# A nanobody interface with UPF0311 protein OHS58_03500

The target, UPF0311 protein OHS58_03500 from Actinomycetes: MTHPELTMELVARLEVLIAEPIDAGVTPAGHRRVIPITGGRVDGPRVTGEVLGIGADWSVVRGDGVAAVTAKYLIRTDDGVVLTVTNPGAFTAPGIVTSPRIEAPEGPYAWLNDAVLVGTLVPLLDGARPRGVSLQFHQVRVK

The starting nanobody (VHH): EVQLVESGGGVVQPGGSLRLSCVASRITSGLYLMAWYRQTPGNQRDWLATIFYGGDTNYADSVKGRFTVSRDNAKNTVYLQMNSLRPEDTALYYCRDIMFDYWGQGTLVTVSS

The two are predicted to dock like this:
């Protein structure tokens, strides 16, 4: 018997906007920087809405030199449902992959509670200044 | 913890070339969005070029066509190839990890006859 193949299906494209980082210095966890999330947009195909301006990315550069990130924020869908996103990841060569988790209330988005998601991200720049990140969330399924 | 170290600066004649390197002194996840800046005395640091981990690049108009940023992800290194150098390119050159706002200490480039 062989393992089944996996597929990935796009769930959402996100633009997550940020403000200037708050440098919390070197702690036992590493070099802590907290990056406020100020808003953004979520475009389908499965989730469409806005990123609410109440979250942050709790980044740390660990003693081994690896940057670990955990973003936590809210999405309000266009039909008024509030979703909670927790999106951890580590910046390692050759790329950035995250493992987002989305909590949803009962209703049309409840399937997100059981979805296995992976994420990628690309910086959004205004000239040389980072203004946010572009993300894609994909659902991993057995083919 | 993480340090960026620039190298490759020196003295070169007008029209010459130099290749700058920027390497993390330890393993760093900060190479995903890297940039080069330069600074002359009494002035703010000027942005020159940015390179994304996937290889996409962007350049300031003042250096477009003469400078090329590149990366070797296996070596955690970003390069700035500077061609057709002019006396006004004389500056202290810095690399920066934009995602985490780390800066190197800089490497001096002098273009003079």
């Amino acid at each position: 018997m062989t393992h089944p193949e996996l597929t990935m299906e796009l769930v959402a494209r996100l633009e997550v906007l940020i403000a200037e980082p708050i440098d919390a210095g070197v702690t036992p966890a590493g070099h802590r920087r907290v990056i406020p999330i100020t808003g953004g947009r979520v475009d389908g195909p499965r989730v469409t809405g806005e990123v609410l301006g109440i979250g942050a990315d709790w980044s740390v550069v660990r003693g081994d030199g690896v940057a670990a990130v955990t973003a936590k924020y809210l999405i309000r869908t266009d039909d008024g449902v509030v979703l909670t996103v927790t999106n951890p990841g580590a910046f390692t060569a050759p790329g950035i992959v995250t493992s987002p988790r989305i909590e949803a209330p009962e209703g049309p988005y409840a399937w997100l509670n059981d979805a296995v998601l992976v994420g990628t991200l690309v910086p959004l720049l205004d000239g040389a200044r980072p203004r946010g990140v572009s993300l894609q969330f994909h659902q991993v399924r057995v083919k | 913890e993480v340090q960026l170290v620039e190298s490759g600066g020196g003295v070169v004649q007008p029209g010459g070339s130099l290749r700058l390197s920027c390497v993390a002194s330890r393993i760093t996840s900060g190479l995903y969005l890297m940039a080069w800046y330069r600074q002359t005395p009494g002035n703010q640091r000027d942005w020159l070029a940015t390179i994304f981990y996937g290889g996409d690049t962007n350049y300031a108009d003042s250096v477009k066509g003469r400078f090329t940023v590149s990366r070797d992800n296996a070596k955690n290194t970003v390069y700035l190839q500077m061609n057709s150098l002019r006396p006004e390119d004389t500056a202290l050159y810095y690399c920066r990890d934009i995602m985490f706002d780390y800066w190197g200490q800089g490497t001096l480039v002098t273009v003079s006859s």

Numbering runs sequentially along each chain, without an antibody scheme. Every structure and outcome here comes from computational prediction, and no binding was measured.

The site combines strands and loops around target Phe91. The binder's CDR1 lies against this ring and target Gly95, Ile96, Pro123 and Leu125, while CDR2 meets target Gly95, Val122 and Pro123. CDR3 covers target Val61, Ala67 and Phe91, and its backbone hydrogen-bonds to target Arg33. Each step alters the template, meaning the best design so far.

## The CDR loops around target Phe91 and Pro123

Step 1 introduces Tyr32His/Phe52Trp/Met99Phe, and predicted affinity rises. Histidine keeps tyrosine's packing against target Phe91, Gly95 and Ile96 and its hydrogen bond to the Thr92 backbone, though not the bond to Gly95. Tryptophan still covers target Val122 and Pro123, and phenylalanine retains methionine's contacts with target Arg33, Phe91 and Pro123. The added aromatic surface may fill these nonpolar patches better, but no substitution can be credited alone. All three enter the template.

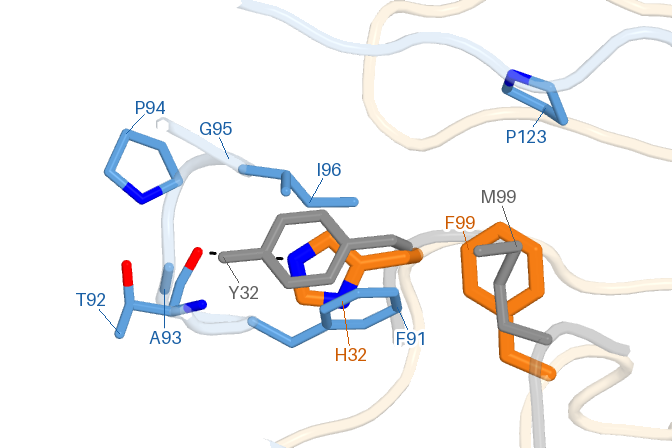
Tyr32His and Met99Phe near target Phe91, Gly95 and Pro123, with old side chains gray, new ones orange and target residues blue. In every panel, a dashed line is a polar contact in that particular model; only those that persist from model to model count as bonds in the text.

With Leu33Gly in step 2, the modelled interaction gets much weaker. Leucine rests against target Pro123 and Leu125, whereas the variant cannot be placed reliably on the target. Glycine probably both empties a hydrophobic contact and loosens the backbone.

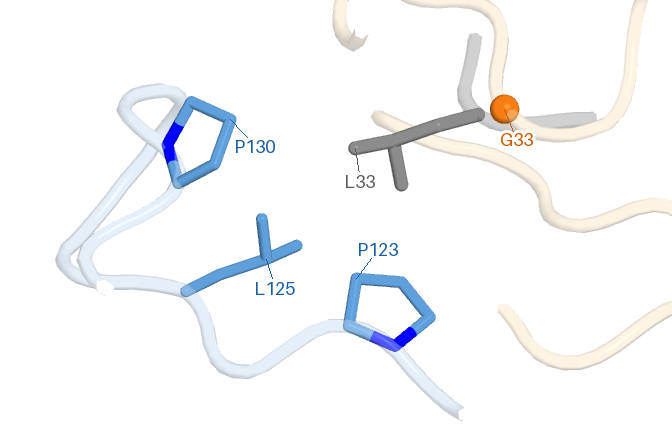
Leu33Gly beside target Pro123, Leu125 and Pro130.

Step 3, Thr28Pro, is predicted to strengthen binding. Both threonine and proline lie against target Gly65 and Val66, so the contacts do not explain the gain. Proline restricts backbone rotation and may hold CDR1 in a shape that suits this surface. It joins the template.

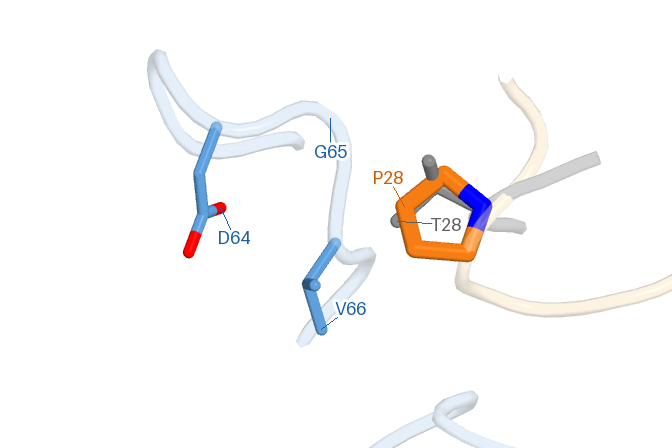
Thr28Pro beside target Asp64, Gly65 and Val66.

Step 4 combines Leu33Pro/Tyr53Pro/Tyr102Trp, and predicted affinity falls steeply. In the template, Leu33 meets target Pro123 and Leu125, binder Tyr53 meets target Gly95, and binder Tyr102 grazes target Val61. No dependable arrangement emerges for the variant. Proline cannot donate a backbone hydrogen bond and may distort CDR1 or CDR2 here, though the individual effects cannot be separated.

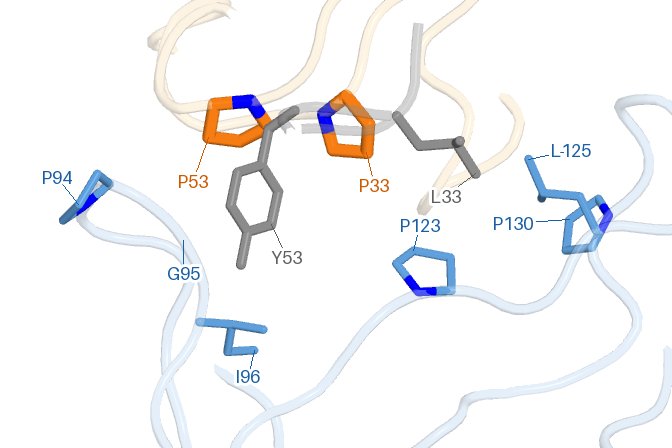
Leu33Pro and Tyr53Pro near target Gly95, Pro123 and Leu125.

## CDR1 side chains

His32Ser, in step 5, is predicted to weaken binding. In this template's model, histidine lies against target Phe91, Gly95 and Ile96 and hydrogen-bonds to the Gly95 backbone. Serine makes no lasting contact, and binder Pro28 also leaves target Gly65 and Val66. A small polar group seems too short to reach the target from here.

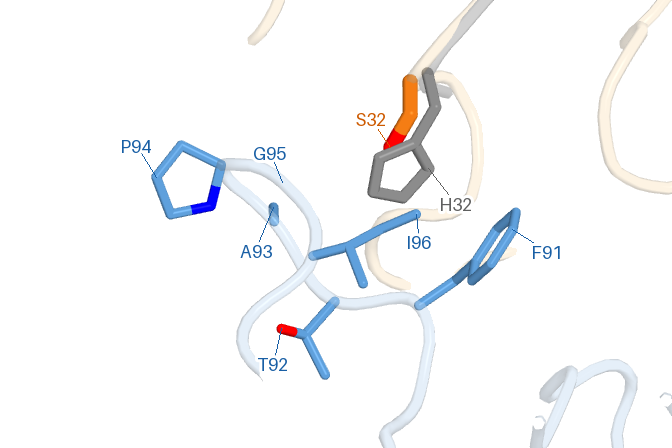
His32Ser beside the target stretch from Phe91 to Ile96.

Step 6 makes Leu33Arg in the binder, and the modelled interaction becomes far weaker. Leucine's packing against target Pro123 and Leu125 gives way to an uncertain complex. A long, charged side chain is probably hard to accommodate here, since these nonpolar partners cannot replace the water it must shed.

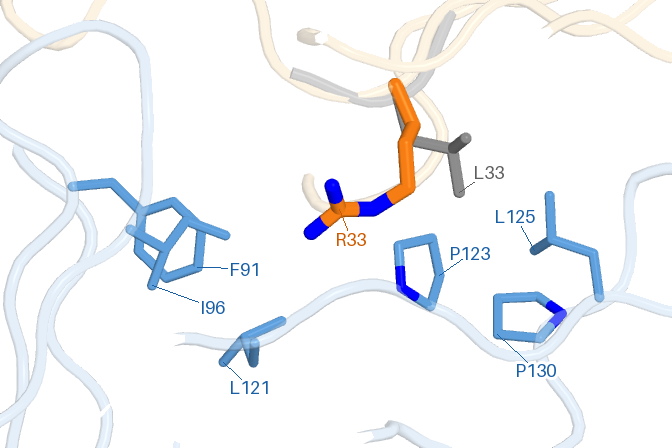
Leu33Arg, overlaid on the earlier design's pose, near target Phe91, Leu121, Pro123 and Leu125.

Predicted affinity also falls sharply with Ser29Ile in step 7. Serine sits against target Phe91 and hydrogen-bonds to the backbone of target Ala67 and Phe91, while the variant finds no convincing placement. Isoleucine has no hydroxyl and adds branched bulk, which likely prevents this close approach.

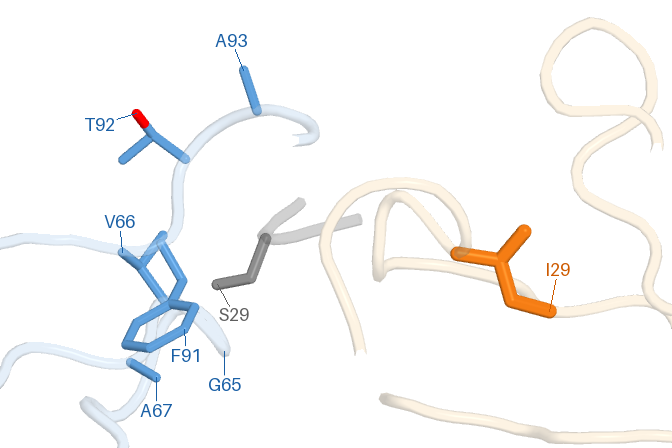
Ser29Ile, overlaid on the earlier design's pose, near target Val66, Ala67 and Phe91.

Step 8, Leu33Val, is predicted to be very harmful. Valine is hydrophobic like leucine, yet the binder's position again becomes uncertain. Being shorter and branched nearer the backbone, it may fail to reach target Pro123 and Leu125. This position appears to depend on shape as well as nonpolar character, and the template keeps leucine.

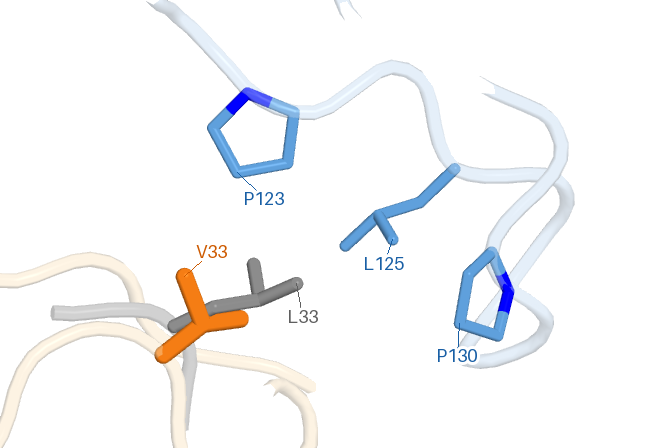
Leu33Val beside target Pro123, Leu125 and Pro130.

## CDR2, CDR3 and their neighbors in CDR1

In step 9, Tyr53Trp leaves predicted affinity about the same. Tyrosine touches target Gly95, and the larger ring extends to Pro94 as well. Extra contact along this target loop apparently adds little, so tyrosine stays.

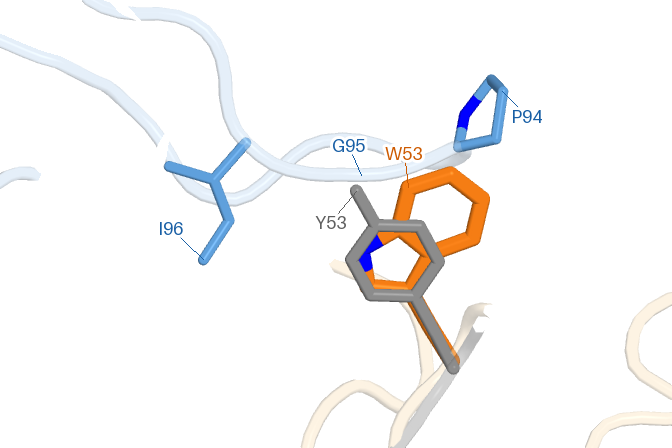
Tyr53Trp beside target Pro94, Gly95 and Ile96.

Tyr102Arg, step 10, is predicted to be harmless but brings no gain. Tyrosine only brushes target Val61, and arginine makes similarly faint contact with target Val61 and Gly65. Such a peripheral position can probably leave a charge in water. The template is unchanged.

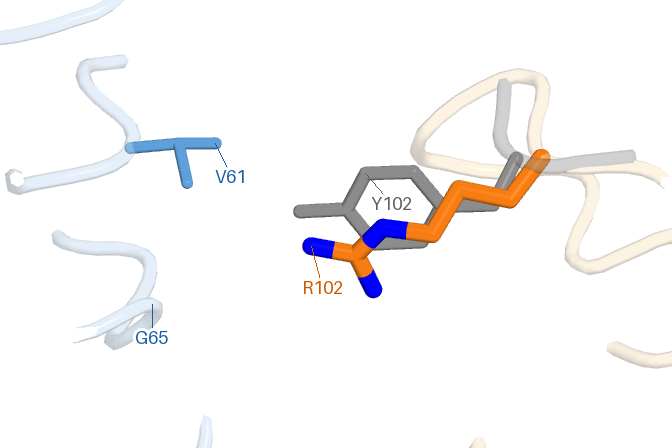
Tyr102Arg near target Val61 and Gly65.

Step 11 applies His32Tyr/Trp52Phe/Phe99Met, reversing step 1 with Pro28 present, and the modelled interaction gets weaker. Tyrosine now reaches target Leu121 and Pro123, bonding to the backbone of Leu121 instead of Gly95. Binder position 52 keeps its partners, but methionine loses the packing against target Phe91 and Pro123. Binder Pro28 and Ser29 lose packing too, suggesting that CDR1 shifts. The result supports the earlier trio as a group.

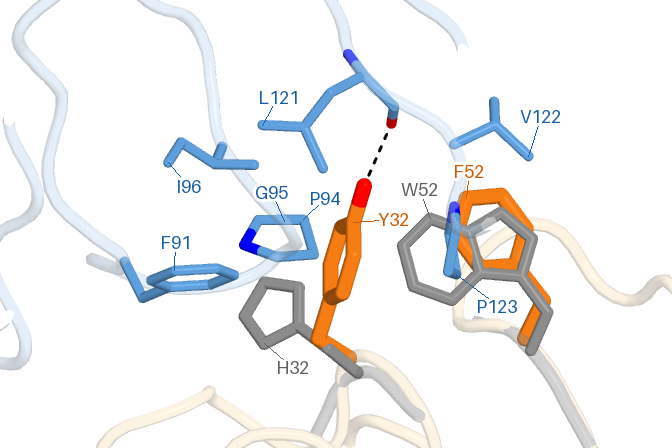
His32Tyr and Trp52Phe near target Phe91, Leu121, Val122 and Pro123.

Predicted binding holds roughly steady with Phe100Leu in step 12. Phenylalanine spans target Val61, Ala67 and Phe91, whereas leucine touches only Val61. The aromatic ring therefore seems dispensable, although leucine offers no advantage and is not adopted.

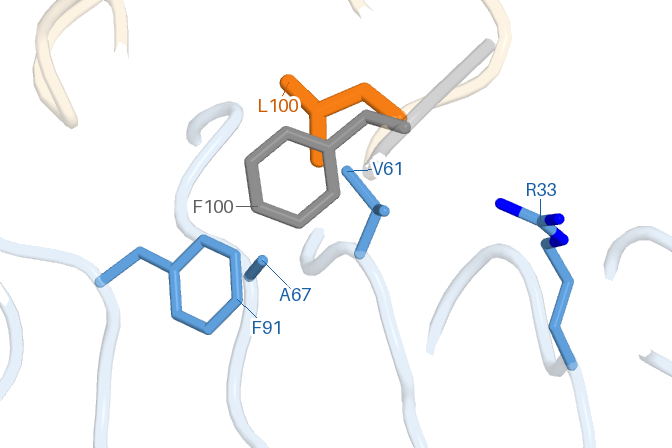
Phe100Leu among target Arg33, Val61, Ala67 and Phe91.

Step 13, Ser29Ile/Asn58Arg/Phe100Tyr, is predicted to weaken binding greatly. It replaces the serine bonded to the target backbone, an asparagine skimming target Gly127, and the ring over target Val61, Ala67 and Phe91. The resulting complex is too uncertain to assign contacts. Ser29Ile alone had a similar effect and could account for this one, so little is learned about its companions.

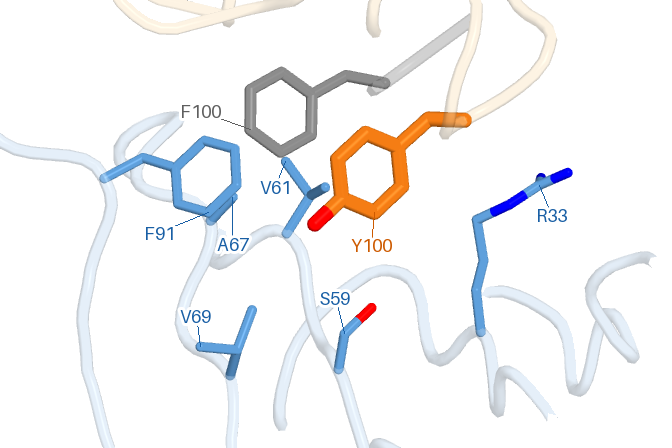
Phe100Tyr among target Arg33, Val61, Ala67 and Phe91.

With Ser29Thr/Tyr53Trp/Asn58Gly in step 14, predicted affinity falls. Threonine touches target Val66 and Phe91 but lacks serine's hydrogen bonds to the target backbone. Tryptophan spreads over target Ala93 to Gly95, and the faint contact at binder position 58 moves from target Gly127 to Leu125. Since Tyr53Trp alone was neutral, one plausible cause is that threonine's methyl group misaligns its hydroxyl. The glycine may also contribute.

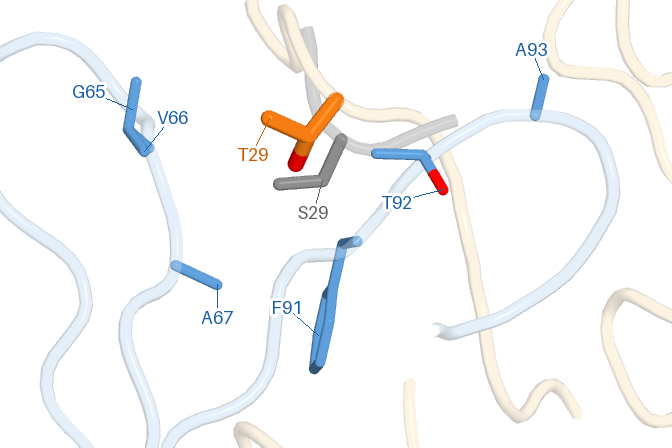
Ser29Thr near target Val66, Ala67 and Phe91.

## The target's Val61 patch and Thr92 to Gly95 loop

Step 15 introduces Phe100Arg, and the modelled interaction gets much stronger. Arginine gives up the contact with target Phe91, keeps those with Val61 and Ala67, and adds a hydrogen bond to the target Gly65 backbone. Its hydrocarbon stem can cover the nonpolar patch while its tip donates to a carbonyl, a combination unavailable to phenylalanine or leucine. That probably explains the gain, perhaps helped by binder Ser29 and His32 now engaging target Thr92. Arg100 enters the template.

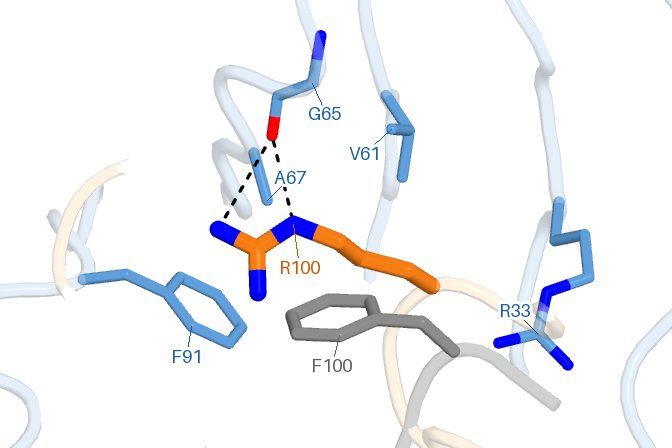
Phe100Arg among target Val61, Gly65, Ala67 and Phe91.

Step 16, His32Lys/Phe99Leu/Arg100Thr, is predicted to be harmful. Lysine keeps contact with target Phe91 and Thr92 but loses Gly95. Leucine preserves the backbone bond to target Arg33 and the packing against Phe91, but no longer reaches target Ile96. Threonine touches only target Val61, forfeiting the Gly65 bond. That last loss fits the lesson of step 15, although all three substitutions may matter.

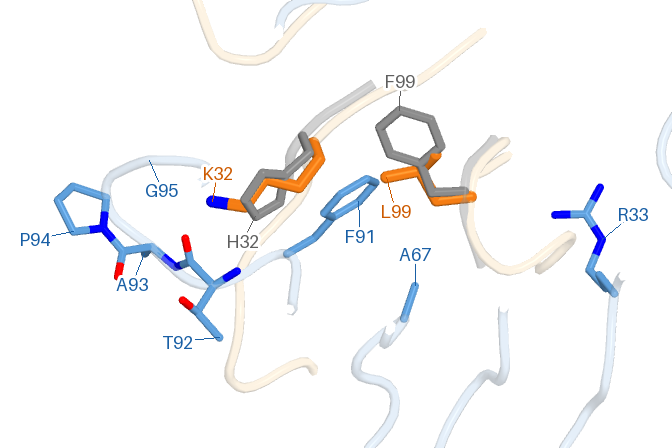
His32Lys and Phe99Leu near target Arg33, Phe91, Thr92 and Gly95.

Tyr53Ile, in step 17, makes little difference to predicted affinity. Tyrosine here lies against target Pro94 and Gly95, and isoleucine retains only Pro94. As with tryptophan, this position seems to accept different bulky side chains, and tyrosine remains.

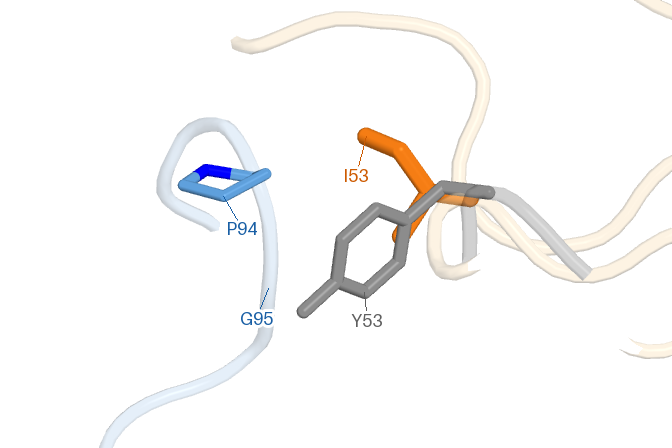
Tyr53Ile beside target Pro94 and Gly95.

## The interface as a whole

The best design carries Thr28Pro/Tyr32His/Phe52Trp/Met99Phe/Phe100Arg and is predicted to bind far more strongly than the starting nanobody.

Its sequence: EVQLVESGGGVVQPGGSLRLSCVASRIPSGLHLMAWYRQTPGNQRDWLATIWYGGDTNYADSVKGRFTVSRDNAKNTVYLQMNSLRPEDTALYYCRDIFRDYWGQGTLVTVSS

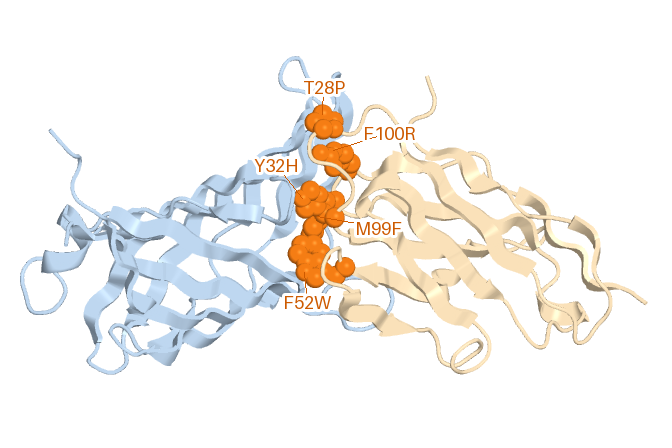
The whole final complex, with the target pale blue, the binder pale orange and side chains that differ from the start as orange spheres.

The predictions favor a binder that covers the nonpolar surface around target Phe91 and Pro123 while hydrogen-bonding to nearby target backbone. In CDR1, that means proline at 28 against target Gly65 and Val66, a small serine at 29 bonding to the target Phe91 backbone, histidine at 32 reaching target Thr92 and Gly95, and leucine at 33 against target Pro123. Binder Trp52 and Phe99 add aromatic packing, though their support comes only from combined substitutions.

In CDR3, the favored design keeps its backbone bonded to target Arg33 and places arginine at 100, long enough to cross target Val61 and Ala67 and bond to Gly65. Binder positions 53 and 102 appear tolerant of the single substitutions tried.

The predictions most clearly disfavor shortening or charging binder Leu33 and putting a branched side chain at 29. Shrinking His32 to serine also costs predicted affinity, and proline's benefit at 28 does not extend to the combination placing it at 33 and 53.